Mutations in a helical minibinder modelled against a DUF3299 protein

The starting design was a 94-residue minibinder that lay with its second and fourth helices against a largely loop-built surface of a DUF3299 domain-containing protein from Betaproteobacteria. All structures and binding effects described here were computed, and none was measured in a laboratory.

Target sequence: MTTRRQVLRAGMLALGAPCAGIALAVDDAAPLRFADLYVGATFQEGVGAGPELKLSAKALALSGRRVTIVGFMDGILPRDGMYFMLIKEPSFLCPFHTVSFDWAGFVPIFVARPVEYVDGPVRVTGRFEAGRKTDEMGLVSHVRIYDAQLTRAR

Starting binder sequence: QSYYYKLLNSPEALQQIQIFIHRASIVVERMEENGATNLPEAEEVLNEARELLEEFKHADESEKPELVERYIELMDEFERLWREYMREHGAVLR

Predicted structure:
């Protein structure tokens, strides 16, 4: 005398039913301004020591997160269009002197897709990183944005 | 003089020189692609900047004033060459 038990386990294949309720959507990009990048005067005087560059608490907290920032494209654009320097103000002076002396005035941008030069203000949105880094091209930066998308800002 | 003083007293001087070299190398590549007549001069300035960077890494404090002066001269010379290139090719190569 043998009783067979059949246990049916219905596997539920999740259909792509959207959740139509109040979304817990995270803002895609946090606003960032050039003034948010560093603490005040960034030089530290000392015997045998030069200035010390200090990232702001906001910049450090945003590291690894998506940000959006408005600035200008500098005029030095690689042929492949995959990189540019975002600058705080339109350069009307030598681009080599301006960038060389003002860390707080620029952010390296690595775009997701090739870009062309845009005259006038632009909005950059992408993944922000804070901290000193030397990249594979030998570029030293303290802040940068990866996977960036570029739109005009009016 | 403001640039001289910042560079002389700055651990960031090496980083600034590296940024200059990076940006100058992009310009030299564009000059080569477009057949710039002053390409050899621009290449020489870029090579001198790379040598200067290596000297700066190992310089003692007494050597830095001369190296900073040379760097400023290299930046000024590269700007001159870049402006000549831009005049030759117009804004098309911005």
């Amino acid at each position: 005398m043998t009783t067979r038990r059949q246990v049916l386990r219905a596997g539920m294949l999740a259909l792509g039913a959207p959740c139509a309720g109040i979304a817990l959507a995270v803002d895609d990009a946090a606003p960032l301004r050039f003034a948010d990048l560093y603490v005040g005067a960034t030089f530290q005087e000392g015997v045998g020591a030069g200035p010390e560059l200090k990232l702001s608490a906001k910049a450090l907290a945003l590291s690894g997160r998506r940000v959006t920032i408005v600035g200008f494209m500098d005029g030095i654009l690689p042929r492949d269009g995959m990189y540019f320097m975002l600058i705080k103000e339109p350069s009307f002076l030598c681009p080599f002197h301006t960038v060389s002396f003002d860390w707080a005035g620029f952010v390296p941008i690595f775009v997701a897709r090739p870009v062309e030069y845009v005259d006038g203000p632009v909005r950059v949105t992408g993944r922000f990183e804070a901290g000193r880094k030397t990249d594979e091209m030998g570029l030293v930066s303290h802040v940068r944005i990866y996977d960036a998308q570029l739109t005009r800002a009016r | 003089q403001s640039y001289y003083y910042k560079l002389l007293n700055s651990p960031e001087a090496l980083q600034q020189i590296q940024i200059f070299i990076h940006r100058a190398s992009i310009v030299v590549e564009r000059m080569e692609e477009n057949g710039a007549t002053n390409l050899p001069e621009a290449e020489e300035v870029l090579n001198e900047a790379r040598e200067l960077l290596e000297e700066f890494k190992h310089a003692d404090e007494s050597e830095k004033p001369e190296l900073v002066e040379r760097y400023i001269e290299l930046m000024d010379e590269f700007e001159r060459l870049w402006r000549e290139y831009m005049r030759e090719h117009g804004a098309v190569l911005r």

Binder residues Phe20, Val27, Phe78 and Trp82 gathered around target Phe96, and binder Arg23 formed a salt bridge with target Asp74. The second helix ran from target Trp103 at one end to target Arg79 at the other, while the fourth lay against target His97.

The first variant carried A24V, in the second helix, where alanine only grazed target Phe96. Predicted affinity improved over the starting design. The pose shifted and Val24 packed against Phe96, suggesting that the larger nonpolar side chain filled spare room beside the ring. This variant became the running best.

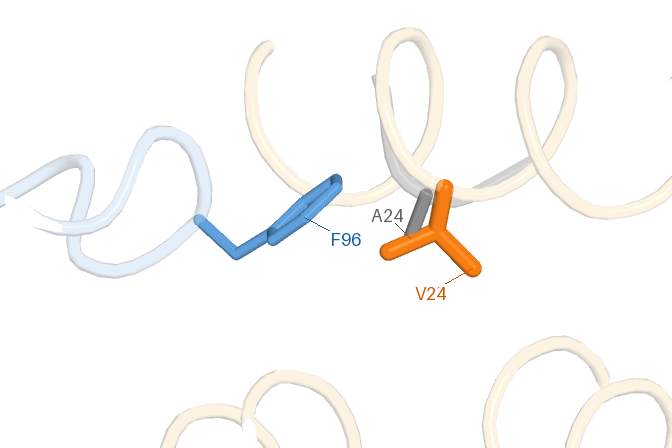
A24V beside target Phe96, with the old side chain in gray, the new one in orange and target residues in blue. Here and below, any dashes link polar atoms that lie close in one sampled model; some don't hold up in repeat predictions, and the text doesn't count them.

Next came S10V, Q15L and M75A. Binder Ser10 had no steady contact, Gln15 touched target Val140, and Met75 lay on target Phe96, His97 and Val99. In the model, the combination left the binder far better at binding, and it was carried forward. In a shifted pose, Leu15 packed on target Asp102, Trp103 and Phe106, Ala75 kept only His97, and Val10 made no steady contact. Leucine plausibly suited the aromatic patch, although no mutation was tested alone.

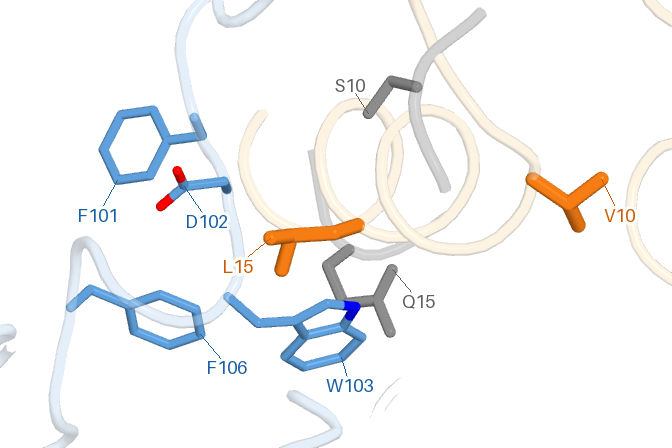
Q15L and S10V near target Phe101, Asp102, Trp103 and Phe106, with the old binder laid onto the new pose.

N34R replaced a second-helix asparagine that brushed target Arg79. The mutation was predicted to make the binder bind worse. Arg34 found no steady partner and the pose moved, possibly because the two positive charges repelled each other.

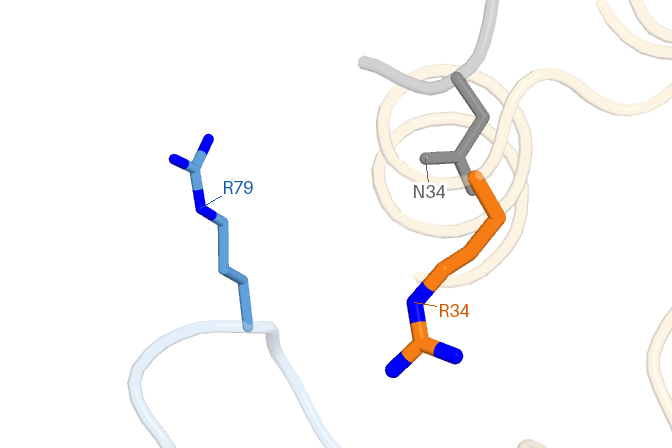
N34R near target Arg79.

Y4V, L15Y, R23M and R30F were introduced together. Binder Tyr4 grazed target Val99, Leu15 occupied the aromatic patch, Arg23 paired with target Asp74, and Arg30 hydrogen-bonded to the target backbone at Leu77. This variant was a far weaker predicted binder than the running best. It could not be placed reliably on the target, so its contacts offered no explanation.

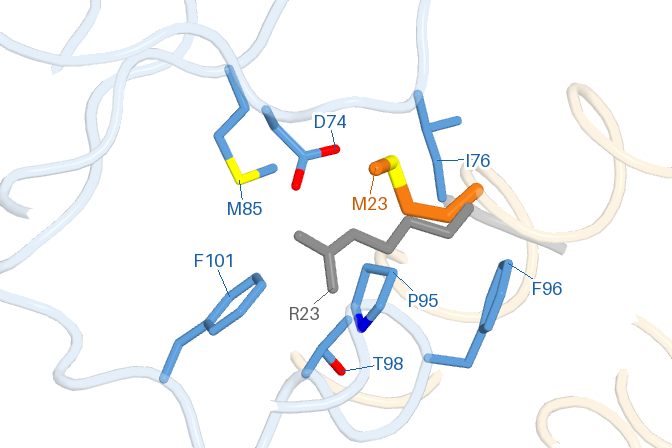
The R23M site with target Asp74, Ile76, Met85, Pro95, Phe96, Thr98 and Phe101.

R30N changed the binder arginine that bonded to the Leu77 backbone and lay close to the like charge of target Arg79. Computed affinity rose, and the mutation was kept. The pose shifted, and Asn30 hydrogen-bonded to the target backbone at both Leu77 and Arg79 while packing on Pro78 and Arg79. The neutral amide probably relieved repulsion while still satisfying the loop's backbone.

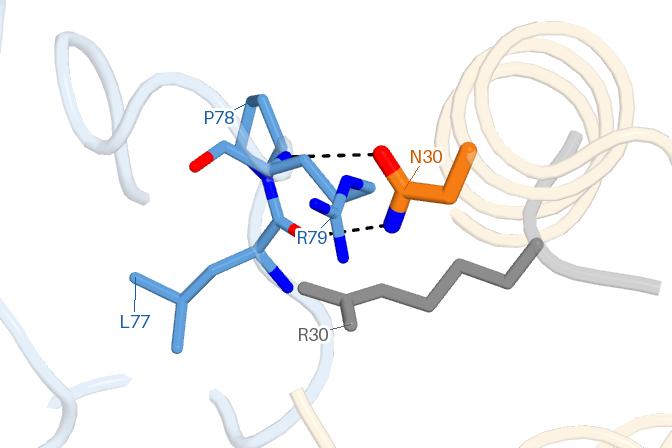
R30N beside target Leu77, Pro78 and Arg79.

The next variant combined N9S, N34D, A91L and L93Y. Binder Asn34 by then hydrogen-bonded to target Arg79, whereas the other three residues, all in loops, had no steady contacts. In the model, these mutations appeared to strengthen binding, and all were carried forward. Asp34 formed a salt bridge with Arg79, and Tyr93 packed on target Gly75, Ile76 and Pro95. Leu91 grazed Arg79, Ser9 stayed free, and binder Tyr85 gained a hydrogen bond to Arg79. Charge pairing and added aromatic packing may both have contributed.

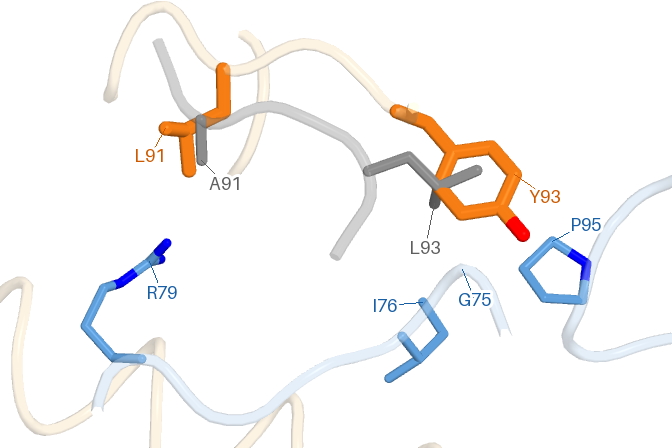
L93Y and A91L near target Gly75, Ile76, Arg79 and Pro95.

F20H, R23K, F78W and E79A followed. Both binder phenylalanines lay on target Phe96, Arg23 bonded to target Asp74 and the backbone of Pro95 and Thr98, and binder Glu79 hydrogen-bonded to target His97. Together the mutations were expected to weaken binding. His20 and Trp78 still met Phe96 in a shifted pose. Lys23 kept the salt bridge but lost the Thr98 bond, and Ala79 lost contact, so missing hydrogen bonds were one possible cause.

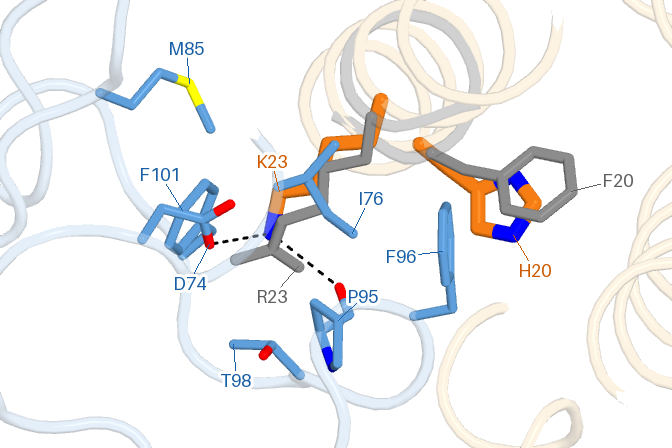
R23K and F20H with target Asp74, Ile76, Met85, Pro95, Phe96, Thr98 and Phe101.

Another variant carried R23N, I26A, I72V and R94I. Besides the Arg23 network, these affected binder Ile26, which covered target Ile76, Leu77, Pro78 and Tyr83; Ile72, which grazed target His97; and Arg94, which met target Ser91 and Tyr117. It was modelled as a far weaker binder than the running best. The pose moved, Asn23 made backbone bonds but no salt bridge, Ala26 reached only Ile76, and Val72 and Ile94 made little or no contact. The shorter side chains probably gave up too much of the interface at once.

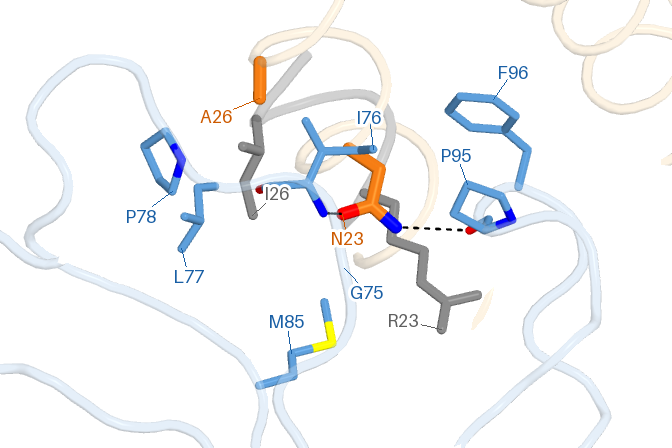
R23N and I26A with target Gly75, Ile76, Leu77, Pro78, Met85, Pro95 and Phe96.

K64N altered a fourth-helix lysine that formed a salt bridge with target Glu45. Predicted affinity was about the same, and the running best stood. Asn64 had no steady contact, suggesting that this ion pair contributed little.

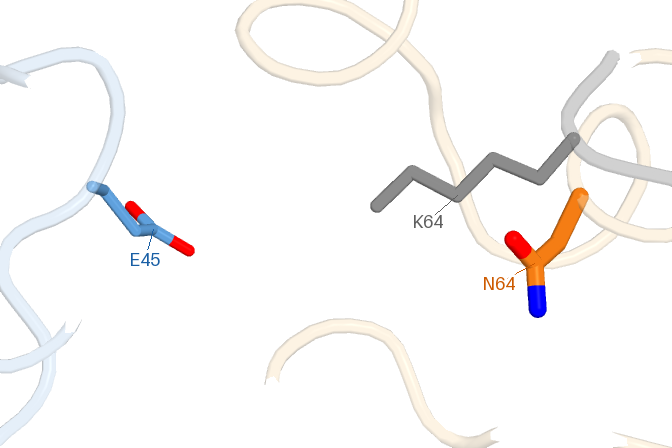
K64N near target Glu45.

R23L changed only the binder arginine linking target Asp74 with the Pro95 and Thr98 backbone. In the model, it left the binder worse at binding. Leu23 still packed on target Ile76, Pro95 and Phe96 but could form none of the polar bonds, so packing alone seemed insufficient here.

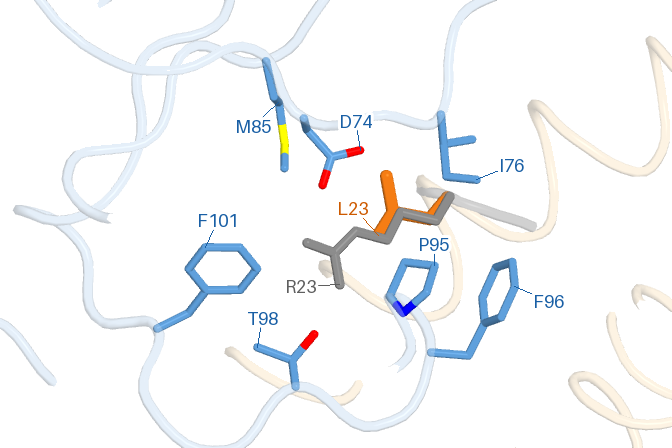
R23L with target Asp74, Ile76, Met85, Pro95, Phe96, Thr98 and Phe101.

E33K, A75I, D76E and Y85A were then combined. Binder Glu33 and Tyr85 contacted target Arg79, while Ala75 and Asp76 met target His97, the aspartate through hydrogen bonds. The set was predicted to reduce binding. In a shifted pose, Ile75 added contact with target Phe96, but Glu76 only brushed His97, Ala85 lost Arg79, and Lys33 placed a positive charge against it. These polar changes may have outweighed the extra packing.

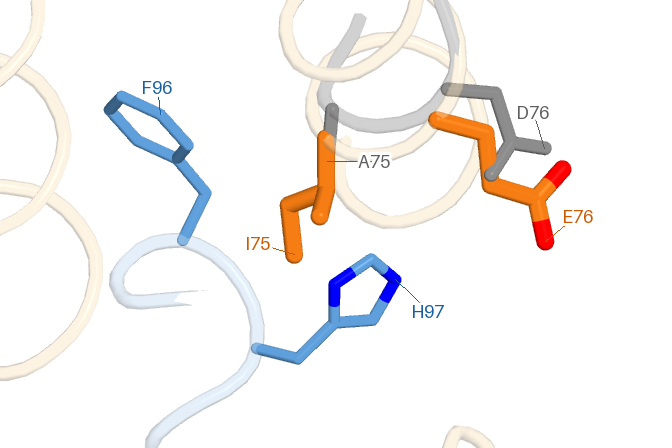
A75I and D76E beside target Phe96 and His97.

Y3W, L15F, I19E and E79D came next. Binder Tyr3 had no steady contact, Leu15 lay on target Val99, Asp102 and Trp103, Ile19 on target Met85, Val99 and Phe101, and Glu79 on target Cys94 and His97. This variant was a far weaker computed binder than the running best. The pose changed, with Trp3 reaching target Leu93 and Thr98, and Phe15 meeting target Phe43, Trp103, Val140 and His142. Glu19 made only glancing contacts, and Asp79 lost His97. A charge facing a nonpolar patch was a plausible cost, though it was not isolated.

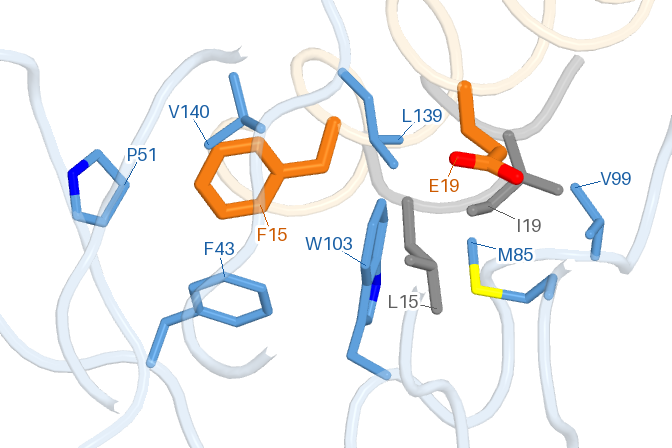
L15F and I19E with target Phe43, Pro51, Met85, Val99, Trp103, Leu139 and Val140.

Q16N, I26T and I72L were made together. Binder Gln16 hydrogen-bonded to the target His97 backbone, Ile26 covered target Ile76 through Pro78 and Tyr83, and Ile72 grazed His97. Modelled affinity fell below the running best. Asn16 bonded to the target Phe101 backbone instead, Thr26 lost Tyr83, and Leu72 had no steady contact. Shorter reach at positions 16 and 26 may have been responsible.

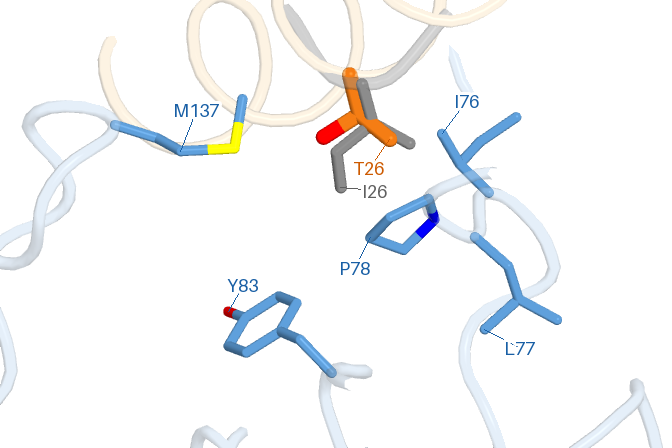
I26T with target Ile76, Leu77, Pro78, Tyr83 and Met137.

E79M replaced the fourth-helix glutamate that packed on target Cys94 and His97 and hydrogen-bonded to the latter. In the model, binding appeared weaker. Met79 kept both packing contacts but not the hydrogen bond. That bond probably mattered, since the alanine and aspartate variants had also lost it.

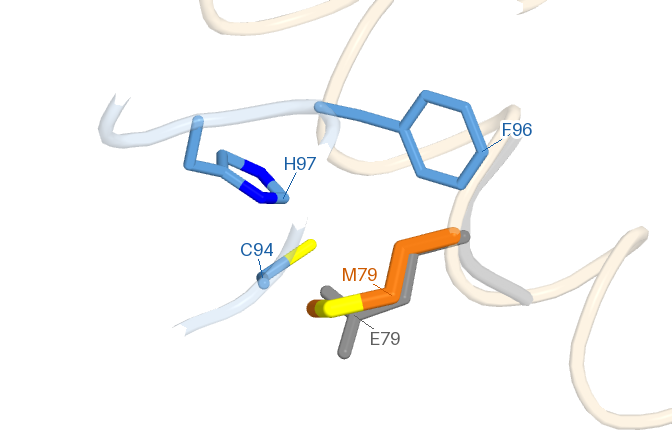
E79M beside target Cys94, Phe96 and His97.

Q16I changed the second-helix glutamine that bonded to the target His97 backbone and touched target Val99. The mutation was predicted to make the binder bind worse. Ile16 packed on target Val99 and Ser100 but, like asparagine earlier, lost the His97 bond, suggesting a need for both length and a polar tip.

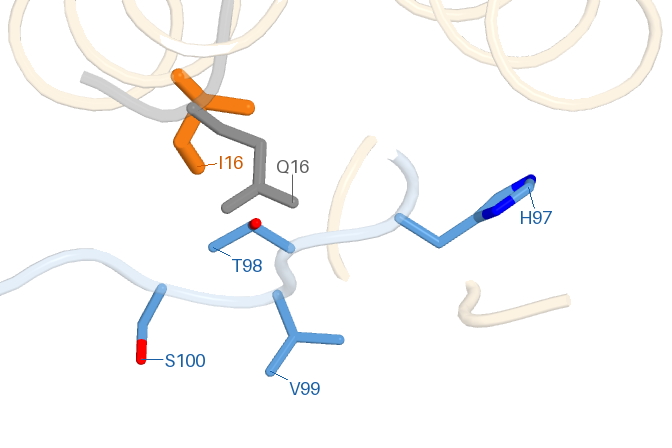
Q16I with target His97, Thr98, Val99 and Ser100.

Y93F removed the hydroxyl from the binder's tail tyrosine, which lay on target Gly75, Ile76 and Pro95. This variant was a weaker predicted binder than the running best. Phe93 touched the same residues, so local contacts did not explain the result. Distant contacts from binder Pro11, Leu14 and Leu15 to target Trp103 and Val99 were lost, but this also happened in several unrelated variants.

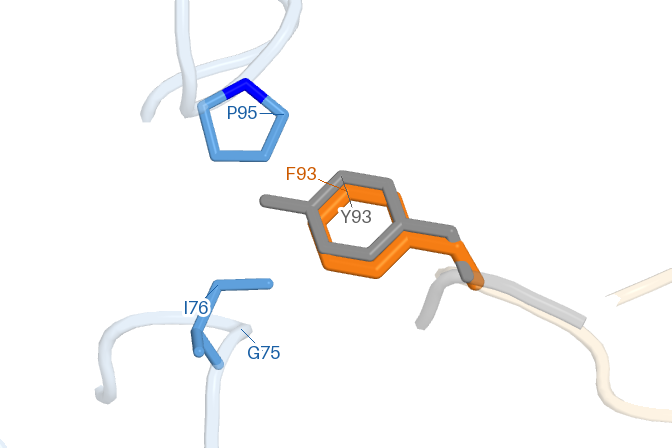
Y93F beside target Gly75, Ile76 and Pro95.

The best design overall carried N9S, S10V, Q15L, A24V, R30N, N34D, M75A, A91L and L93Y. It had a confidently modelled interface and was predicted to bind far better than the start.

Final binder sequence: QSYYYKLLSVPEALLQIQIFIHRVSIVVENMEEDGATNLPEAEEVLNEARELLEEFKHADESEKPELVERYIELADEFERLWREYMREHGLVYR

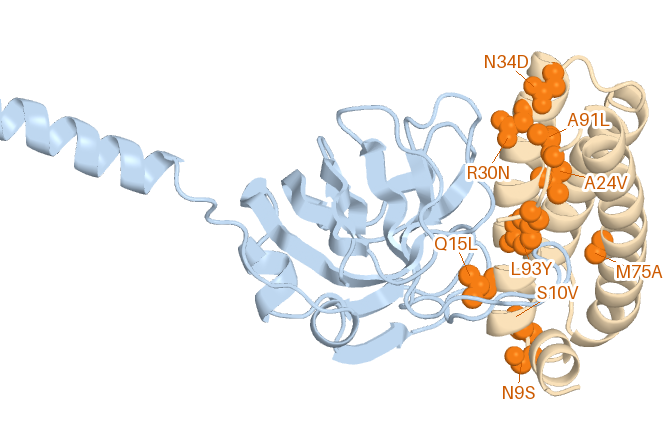
The final complex, with the target in pale blue, the binder in pale orange and side chains that differ from the start as orange spheres.

Overall, the predictions favored nonpolar packing around target Phe96, with valine at binder position 24 joining Phe20, Val27, Phe78 and Trp82. They favored Arg23 against target Asp74 and the nearby backbone, Gln16 and Glu79 hydrogen-bonding to target His97, a neutral amide at position 30 beside target Arg79, and tyrosine over phenylalanine at position 93. Support for aliphatic Leu15, Ile19 and Ile26 and acidic Asp34 and Asp76 was less direct, coming from combined mutations. The predictions disfavored positive charge near target Arg79 and nonpolar replacements at binder positions 16, 23 and 79, even when these preserved packing.